Target, a YdhG-like domain-containing protein from Bacillales: MLDIFTDTTGYEAKMWGPSIIGFGSYHYKYKTGHEGDAPLVGFSPRKAKISLYLMLDESVREELLPKLGKHTSGKTCVYINKLEDIDIEVLKALINQSIKFLKETYPD

Starting antibody Fv: VH: QVQLQQSGAELVKPGASVKLSCKASGYDFTISEMQWVKQRPGQGLEWIGEIITSFGFTNYNQKFKGKATLTVDTSSSTAYMQLSSLTSEDSAVYYCANELNGSEYWGQGTTLTVSS VL: DVVMTQTPLSLPVSLGDQASISCRSSQSVSRSSPNNYIHWYLQKPGQSPKLLIYKVSIRASGVPDRFSGSGSGTDFTLKISRVEAEDLGVYFCSQDGLHLYTFGGGTKLEIK

The predicted pose of the binder on its target:
């Protein structure tokens, strides 16, 4: 998992809080002053599961998530049991699309 | 079947704190993203914040920073919201909600009344 | 915050009428083309909000096709082609801006 994200993104891994391994960063700021920082993509290894932090455009979610393999999706995260359950090339495409979407949405 | 069961109604005095609960069932809570929403009587909905269990992230609406504290207990599959320094403005129905596989699930709401 | 303004605040109808509810955002809410992250909810008396329409125009599972959503930029509309008794309640629009969520003030759909 770590090598896939490092090689795909070109970023070094960085800890974001107690459990997220993040790659890259962006700053979000709304006109109201609501702001913060987040990783472009990341993951959190669990004993039996892997949580993927992938902020995706909806057209990408509709096209690519069905091709990923066995997963559960929330609003911001994708959850898989193990790498053997998914197509690694689809994962790489999702990682790249998440970075593209976030850089377009938050261009700093 | 996904269900969010919230704690019962609360009647508290101004200045106190209260901790509201939202118990999840029918899915793996350790992969939970939980939202909290406030609704004052006869008024609209206000987003309070969210907690992402797998990352330990909380993200609060600026209006509720210092008022609300979101936590989870994964062993009991329960999300919590503590409200501090209560005033009459905090009297409302509070909802928990999540999204899983494109579907939204809402708790039934907890009525909080802050009265002298 | 992004302000979501709904009109009208109250919409009296007869059963079988067409109803139309407007939602305007204080700023553009597009995350990317083609879809805006604008959602519509119905809250019946004594119940929690229920998602009706998401991303402007997509009906949630189990929502009848008499409900439709449209709009772009800052202006969005929910239409009910033939109001039934079960459609009565308060309708909310919402904006989902990745890190910030806001709701409209609501529109009460009620019998004349």
């Amino acid at each position: 998992m770590l090598d896939i994200f490092t090689d795909t993104t070109g970023y070094e891994a960085k800890m974001w809080g107690p459990s997220i391994i993040g790659f890259g960063s962006y700053h979000y700021k709304y006109k109201t002053g609501h702001e913060g920082d987040a990783p472009l993509v990341g993951f959190s290894p669990r004993k039996a599961k892997i949580s993927l932090y992938l902020m995706l455009d909806e057209s990408v979610r509709e096209e690519l998530l069905p091709k990923l393999g066995k997963h559960t999706s929330g609003k911001t995260c994708v959850y898989i049991n193990k790498l053997e359950d998914i197509d690694i090339e689809v994962l790489k495409a999702l990682i790249n699309q998440s970075i593209k979407f976030l850089k377009e949405t938050y261009p700093d | 079947q996904v269900q969010l069961q919230q704690s019962g109604a609360e009647l508290v005095k101004p200045g106190a704190s209260v901790k509201l609960s939202c118990k999840a069932s029918g899915y793996d809570f350790t992969i939970s993203e939980m939202q909290w929403v406030k609704q004052r009587p006869g008024q609209g909905l206000e987003w309070i914040g969210e907690i992402i269990t797998s990352f330990g992230f909380t993200n609060y609406n600026q209006k509720f920073k210092g008022k609300a504290t979101l936590t989870v207990d994964t062993s009991s599959s329960t999300a919590y919201m503590q409200l501090s320094s209560l005033t009459s403005e905090d009297s409302a129905v509070y909802y928990c909600a999540n999204e899983l596989n494109g579907s939204e699930y809402w708790g039934q709401g907890t009525t909080l009344t802050v009265s002298s | 915050d992004v302000v979501m303004t709904q009109t009208p605040l109250s919409l009296p109808v007869s059963l079988g009428d067409q109803a139309s509810i407007s939602c305007r955002s204080s700023q553009s809410v597009s995350r990317s083309s083609p879809n805006n992250y604008i959602h519509w909810y119905l809250q019946k008396p004594g119940q929690s909000p229920k998602l009706l329409i998401y991303k402007v125009s997509i009906r949630a599972s189990g929502v009848p096709d008499r409900f439709s959503g449209s709009g772009s930029g800052t202006d969005f509309t929910l239409k009910i082609s033939r109001v039934e008794a079960e459609d009565l309640g308060v309708y909310f629009c919402s904006q989902d801006g990745l890190h910030l969520y806001t709701f409209g003030g609501g529109t009460k759909l009620e019998i004349k």

The site spreads across the target's strands and loops. The heavy chain (HC) meets a patch around Ile20 and Tyr53, along with Lys49 and the stretch from Thr72 to Tyr79. The light chain (LC) reaches Tyr30, His34, Glu58 and a hydrophobic group of Met55, Phe101 and Tyr106. Binder residues carry HC or LC and are numbered sequentially along each chain; unprefixed residues are the target's. Every structure and binding outcome here is computed, and nothing has been measured. Each design is built on the running best, initially the starting Fv, and compared with it.

The first design, HC Ser54→Ile / HC Asn101→Tyr / LC Leu100→Tyr, is predicted to bind more weakly. Originally HC Ser54 grazes Arg46 and its neighbours, HC Asn101 hydrogen-bonds to the Ser73 backbone, and LC Leu100 lies against Tyr30 and His34. All three replacements are larger and may crowd the site, but no reliable pose emerges to show this.

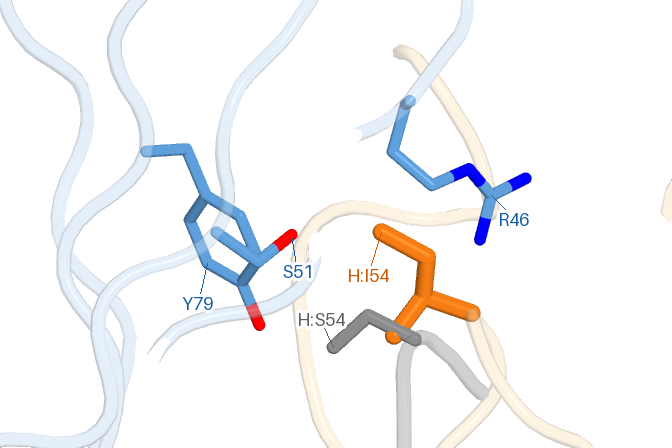
HC Ser54→Ile overlaid on the earlier pose near Arg46, Ser51 and Tyr79, with the old side chain gray, the new orange and target residues blue. The close-ups each come from a single predicted structure, whose polar contacts are dashed; the discussion ignores those that don't recur across predictions.

With HC Phe55→His / HC Asn59→Met / LC Leu98→Val, predicted affinity decreases sharply. HC Phe55 had covered Ile20, Tyr53 and Cys77, HC Asn59 had hydrogen-bonded to His34, and LC Leu98 had rested on the Met55 group. The new pose is uncertain, though a more polar ring and a shorter aliphatic side chain could weaken both hydrophobic contacts.

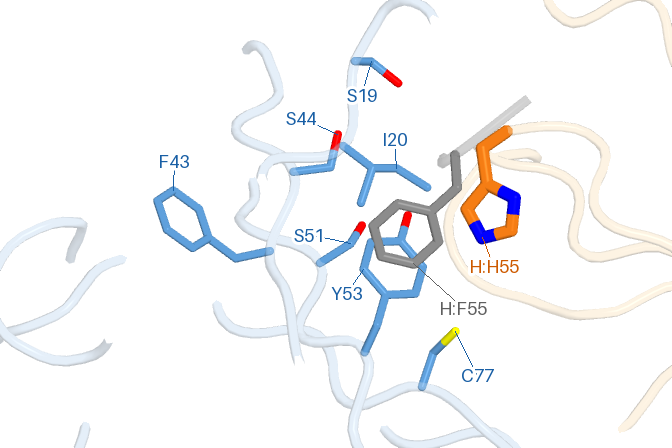
HC Phe55→His beside Ile20, Tyr53 and Cys77.

HC Phe55→Tyr / LC Tyr101→Phe is predicted to weaken binding. One hydroxyl is added at the Ile20 patch, where burial may be costly, and another, which hydrogen-bonded to Lys75, is removed. Without a dependable pose, their effects cannot be separated.

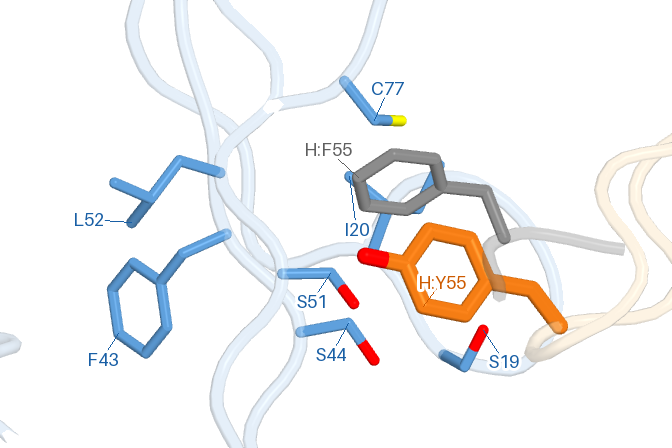
HC Phe55→Tyr beside Ile20, Ser44 and Ser51.

The modelled interface deteriorates greatly with HC Phe55→Ile / LC Leu98→Ile. Both positions stay hydrophobic, but branching next to the backbone changes the shapes offered to the Ile20 patch and the Met55 group. The complex is too uncertain to reveal whether either fits poorly.

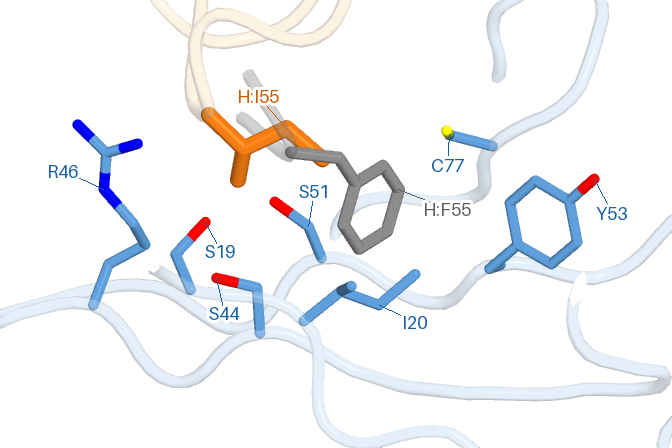
HC Phe55→Ile overlaid on the earlier pose near Ile20, Tyr53 and Cys77.

LC Arg31→Leu / LC Tyr101→Val leaves predicted affinity about the same. LC position 31 gives up a marginal contact with Thr105. The valine only brushes Lys75, losing the tyrosine's packing and hydrogen bond, which suggests that these are dispensable. Elsewhere, LC Tyr37 gains a hydrogen bond to Glu58 while HC Asn101 loses its bonds to Ser73.

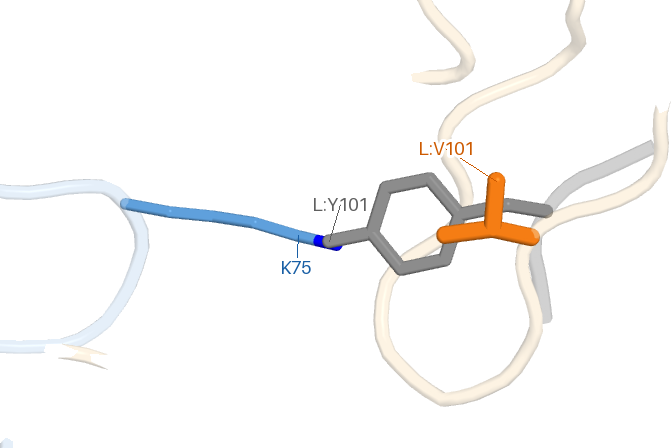
LC Tyr101→Val next to Lys75.

HC Leu100→Phe / LC Ser32→Leu / LC Tyr37→Phe is predicted to bind much more weakly. The first two positions had little or no target contact, whereas LC Tyr37 hydrogen-bonded to the Glu58 backbone. Removing its hydroxyl is a plausible cost, as is the added bulk elsewhere, but the pose is unresolved.

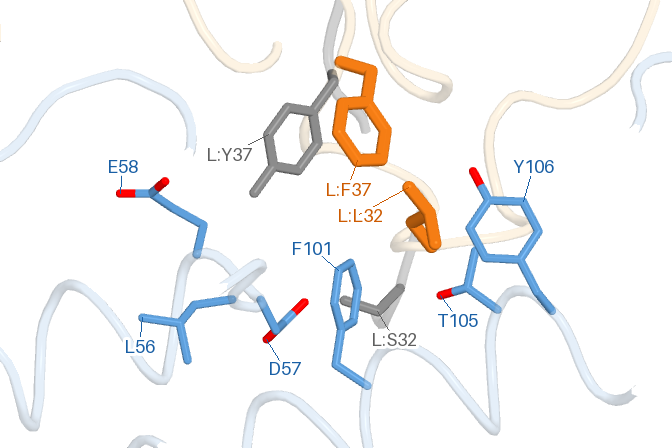
LC Ser32→Leu / LC Tyr37→Phe overlaid on the earlier pose near Asp57, Glu58 and Phe101.

Predicted affinity decreases with HC Asp28→Gln / HC Phe55→Val. Neutral glutamine cannot reproduce the aspartate's salt bridge to Lys49, and valine offers the Ile20 patch less surface. These are inferences from chemistry, since the design has no trustworthy pose.

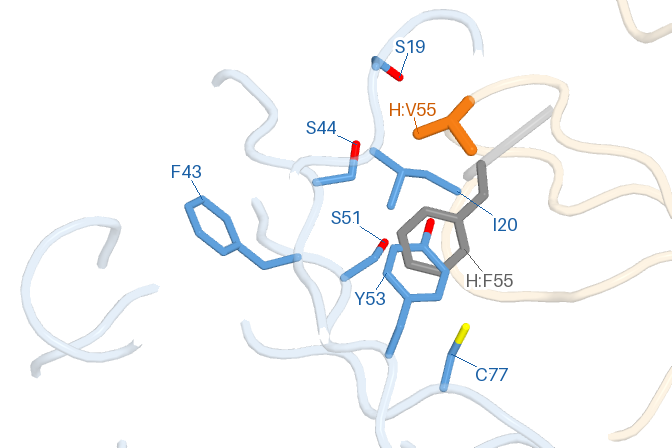
HC Phe55→Val beside Ile20, Tyr53 and Cys77.

HC Ile31→Thr / LC Arg31→Asn is predicted to diminish binding. The isoleucine sat against Thr72 and Tyr79, while the arginine scarcely reached Thr105. Threonine may be too short to maintain the packing, although the new contacts cannot be placed reliably.

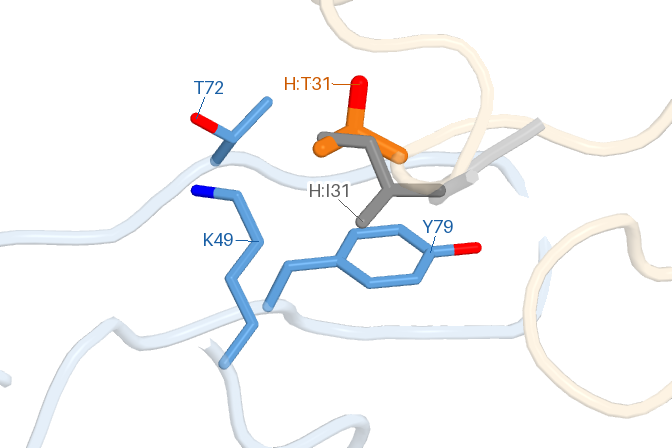
HC Ile31→Thr near Lys49, Thr72 and Tyr79.

With HC Ile31→Glu / LC Gly97→Leu / LC Leu98→Ile, the modelled interface improves, and this design becomes the running best. The glutamate preserves packing on Thr72 and Tyr79, hydrogen-bonds to Thr72 and forms a salt bridge with Lys49. LC Leu97 lays a side chain against Tyr30. The backbone hydrogen bond to Tyr30 passes from the former glycine to LC Ile98, which still covers the Met55 group. That isoleucine also appeared in a much weaker design, so its companions evidently matter.

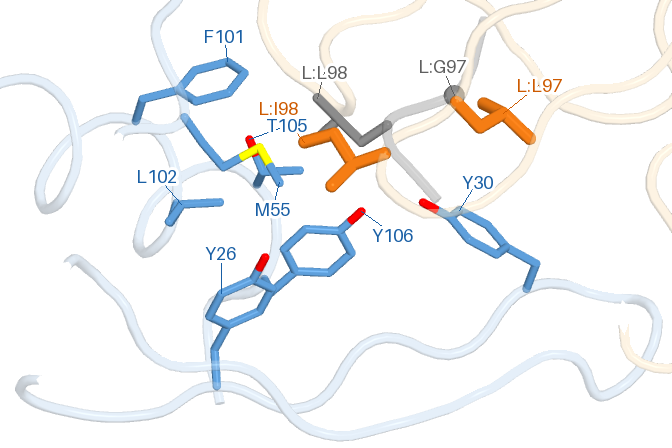
LC Leu98→Ile / LC Gly97→Leu among Tyr30, Met55, Phe101 and Tyr106.

HC Phe55→Val / LC Ser33→Arg / LC Leu97→Trp makes little difference to predicted binding. Valine retains packing only on Ser19, and tryptophan meets Tyr30 as leucine did. The arginine, replacing a serine with no steady contact, forms salt bridges to Asp57 and Glu104 that may offset the lost packing. The running best stands.

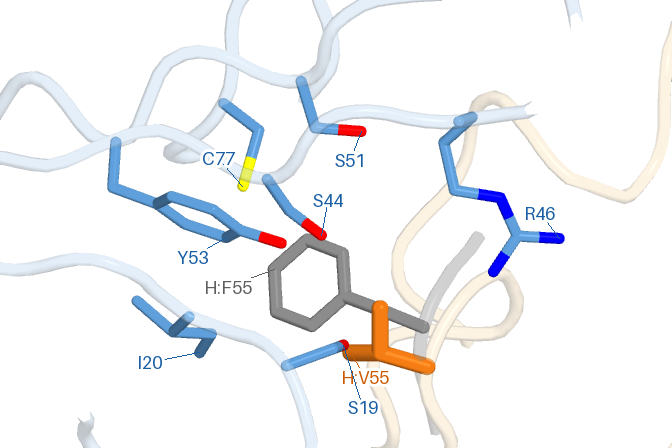
HC Phe55→Val near Ser19, Ile20 and Ser44.

HC Phe55→Ile / LC Arg31→Leu / LC Ser33→Asn is predicted to bind more tightly and is carried forward. Isoleucine keeps the ring's contacts with Ser19, Ile20 and Ser44, trading Ser51 for Arg46. Neither new LC residue touches the target steadily, but HC Glu99 gains a salt bridge to Lys75. The benefit may be indirect, and the earlier loss with HC Ile55 suggests that it depends on context.

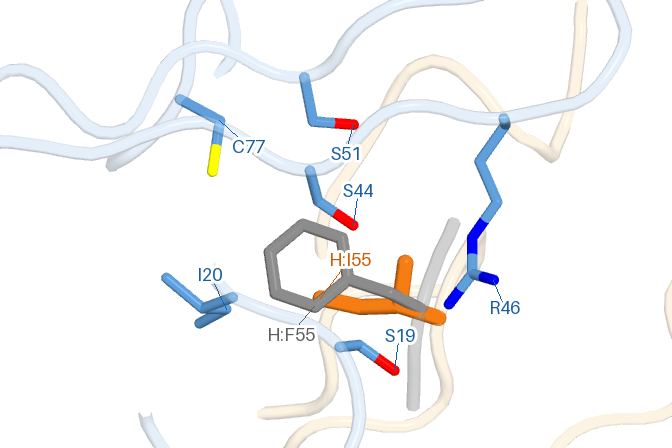
HC Phe55→Ile beside Ser19, Ile20, Ser44 and Arg46.

The modelled interface deteriorates with HC Asp28→Gln / LC Ile98→Val / LC Leu100→Thr. The HC position 28 salt bridge to Lys49 dwindles to a faint contact. Valine still reaches the Met55 group but loses the backbone hydrogen bond to Tyr30, and threonine keeps Tyr30 while releasing His34. Any of these losses could contribute.

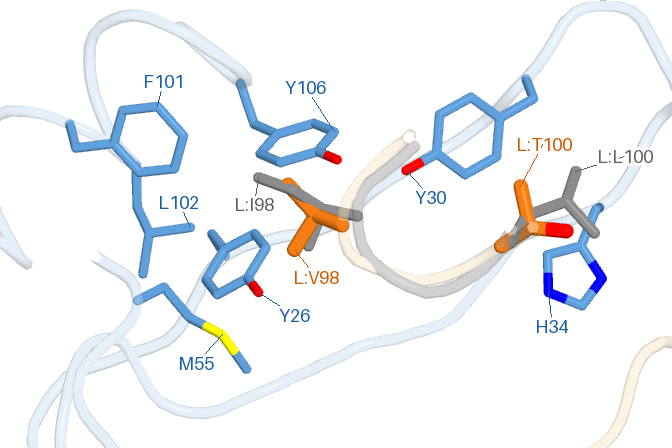
LC Ile98→Val / LC Leu100→Thr near Tyr30, His34, Met55 and Phe101.

HC Thr53→Val / LC Asn36→Lys is predicted to boost binding, giving a new running best. Neither old residue had a steady contact; now the valine grazes Arg46, and the lysine Glu58 and Ser59. A positive charge may suit this acidic edge, and HC Ser54 gains a backbone hydrogen bond to Arg46. Other contacts disappear, however, so the gain is only partly explained.

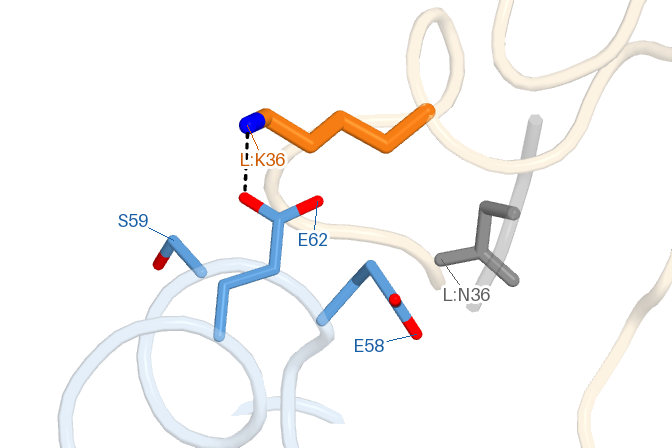
LC Asn36→Lys near Glu58, Ser59 and Glu62, with the previous binder overlaid on the new pose.

For HC Ser54→Asp / HC Asn101→Asp, predicted affinity decreases steeply. HC Asp54 makes a salt bridge to Arg46 but loses the serine's backbone hydrogen bonds to Ser19 and Ser44. HC Asp101 holds the Ser73 backbone yet loses the bond to its side chain. Stripping water from two carboxylates may cost more than one new ion pair repays.

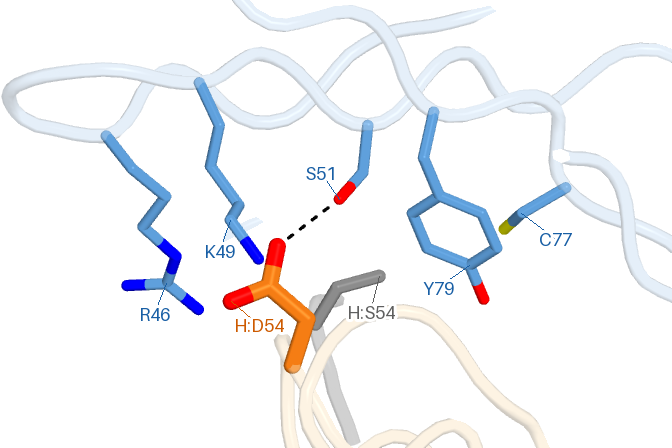
HC Ser54→Asp near Arg46, Lys49 and Ser51.

HC Asn59→Thr / LC Leu100→Gly is predicted to weaken binding substantially. By now the asparagine only skims Tyr28 and His34, whereas the leucine presses against Tyr30 and His34. Deleting the leucine's side chain seems the likelier cost, though there is no reliable pose to check.

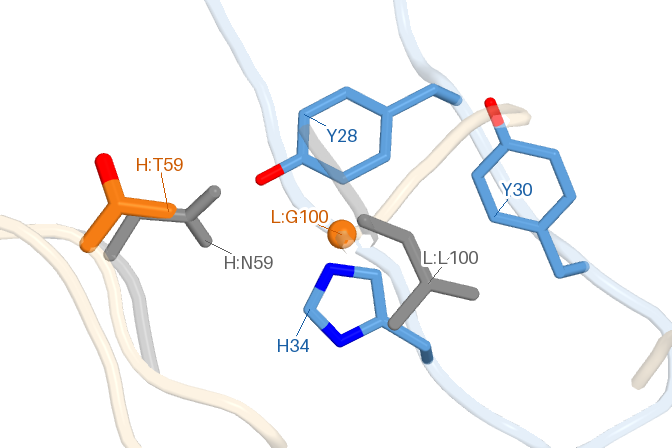
LC Leu100→Gly / HC Asn59→Thr overlaid on the earlier pose near Tyr28, Tyr30 and His34.

HC Thr30→Glu / LC Pro34→Leu is predicted to strengthen binding and becomes the running best. Glutamate turns a glancing contact with Arg46 into a salt bridge, perhaps from a position that accommodates charge more easily than HC 54. Leucine reaches Thr105, which proline did not steadily touch, and neighbouring LC Asn33 gains a hydrogen bond to the same residue.

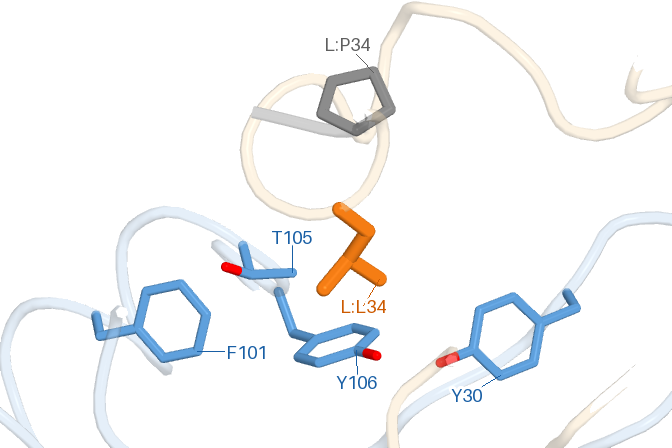
LC Pro34→Leu near Phe101, Thr105 and Tyr106, with the previous binder overlaid on the new pose.

With HC Ile55→Phe / HC Phe57→Met / LC Ile98→Phe, predicted affinity holds roughly level. The restored ring extends packing to Phe43, Ser44, Ser51 and Leu52. Methionine, however, keeps Tyr53 while giving up Trp16, Ile20 and Pro39, and LC Phe98 loses Tyr106. Gains and losses may cancel, and the running best is retained.

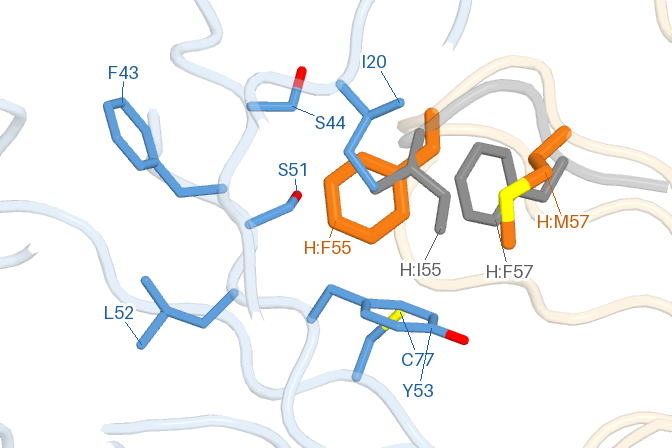
HC Ile55→Phe / HC Phe57→Met around Ile20, Phe43, Leu52 and Tyr53.

HC Gly56→Ala / HC Phe57→Tyr / LC Leu34→His is predicted to bind about as tightly as the running best, which stays. Alanine adds packing on Pro18, but tyrosine leaves the hydrophobic patch and merely grazes Tyr28, while histidine loosens the contact with Thr105. New contacts elsewhere, including a hydrogen bond from HC Asn59 to His34, may compensate.

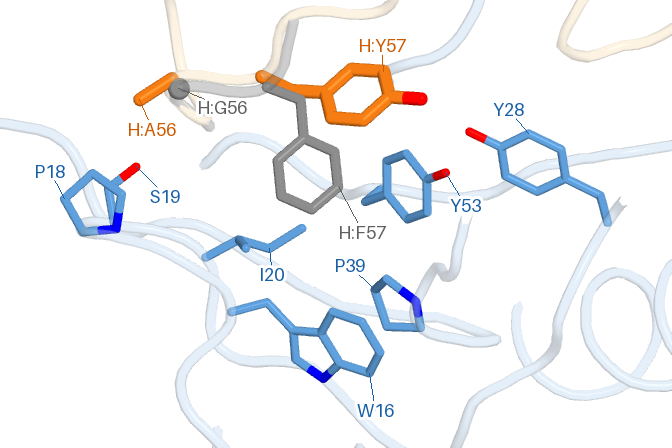
HC Phe57→Tyr / HC Gly56→Ala near Trp16, Pro18, Tyr28 and Tyr53.

The best design overall is the one completed by HC Thr30→Glu / LC Pro34→Leu. It also carries HC Glu31, HC Val53, HC Ile55, LC Leu31, LC Asn33, LC Lys36, LC Leu97 and LC Ile98. It has a confidently modelled interface and is predicted to bind far more tightly than the starting Fv.

Final sequence: VH: QVQLQQSGAELVKPGASVKLSCKASGYDFEESEMQWVKQRPGQGLEWIGEIIVSIGFTNYNQKFKGKATLTVDTSSSTAYMQLSSLTSEDSAVYYCANELNGSEYWGQGTTLTVSS VL: DVVMTQTPLSLPVSLGDQASISCRSSQSVSLSNLNKYIHWYLQKPGQSPKLLIYKVSIRASGVPDRFSGSGSGTDFTLKISRVEAEDLGVYFCSQDLIHLYTFGGGTKLEIK

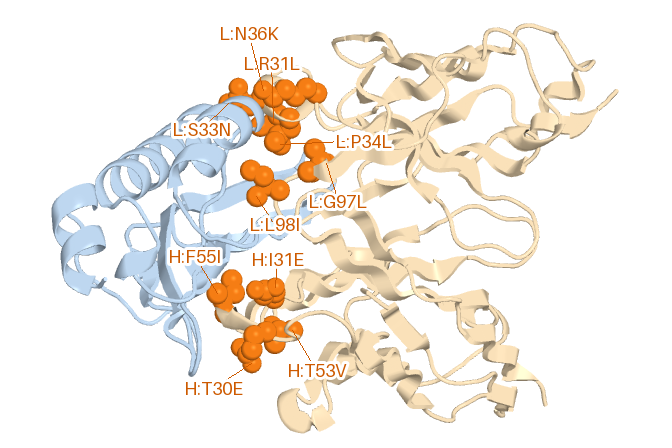
The whole final complex, with the target pale blue, the binder pale orange and side chains that differ from the start as orange spheres.

Because substitutions came in groups, the preferences at individual positions remain inferences. The predictions favor matching charge around the site: acidic residues at HC 28, 30 and 31 for Lys49 and Arg46, LC Asp96 for Lys75, and lysines at LC 36 and 55 for Asp57 and Glu58. They favor hydrophobic side chains at HC 55 and 57 over Ile20 and Tyr53, at LC 97 and 100 against Tyr30, and at LC 98 on Met55, Phe101 and Tyr106, with leucines at LC 31 and 34 reaching Thr105.

Hydrogen bonds complete the modelled interface: HC Glu33 to the backbone from Lys75 to Cys77, HC Ser54 to Ser51, HC Asn101 to Ser73, LC Tyr37 to Asp57 and Glu58, and LC His99 to Tyr26. The changes to avoid, seen only in designs predicted to bind more weakly, include neutralizing HC Asp28, placing polar rings at HC 55, shortening LC 98 or 100, removing the LC Tyr37 hydroxyl, and adding bulk or negative charge at HC 54 and 101.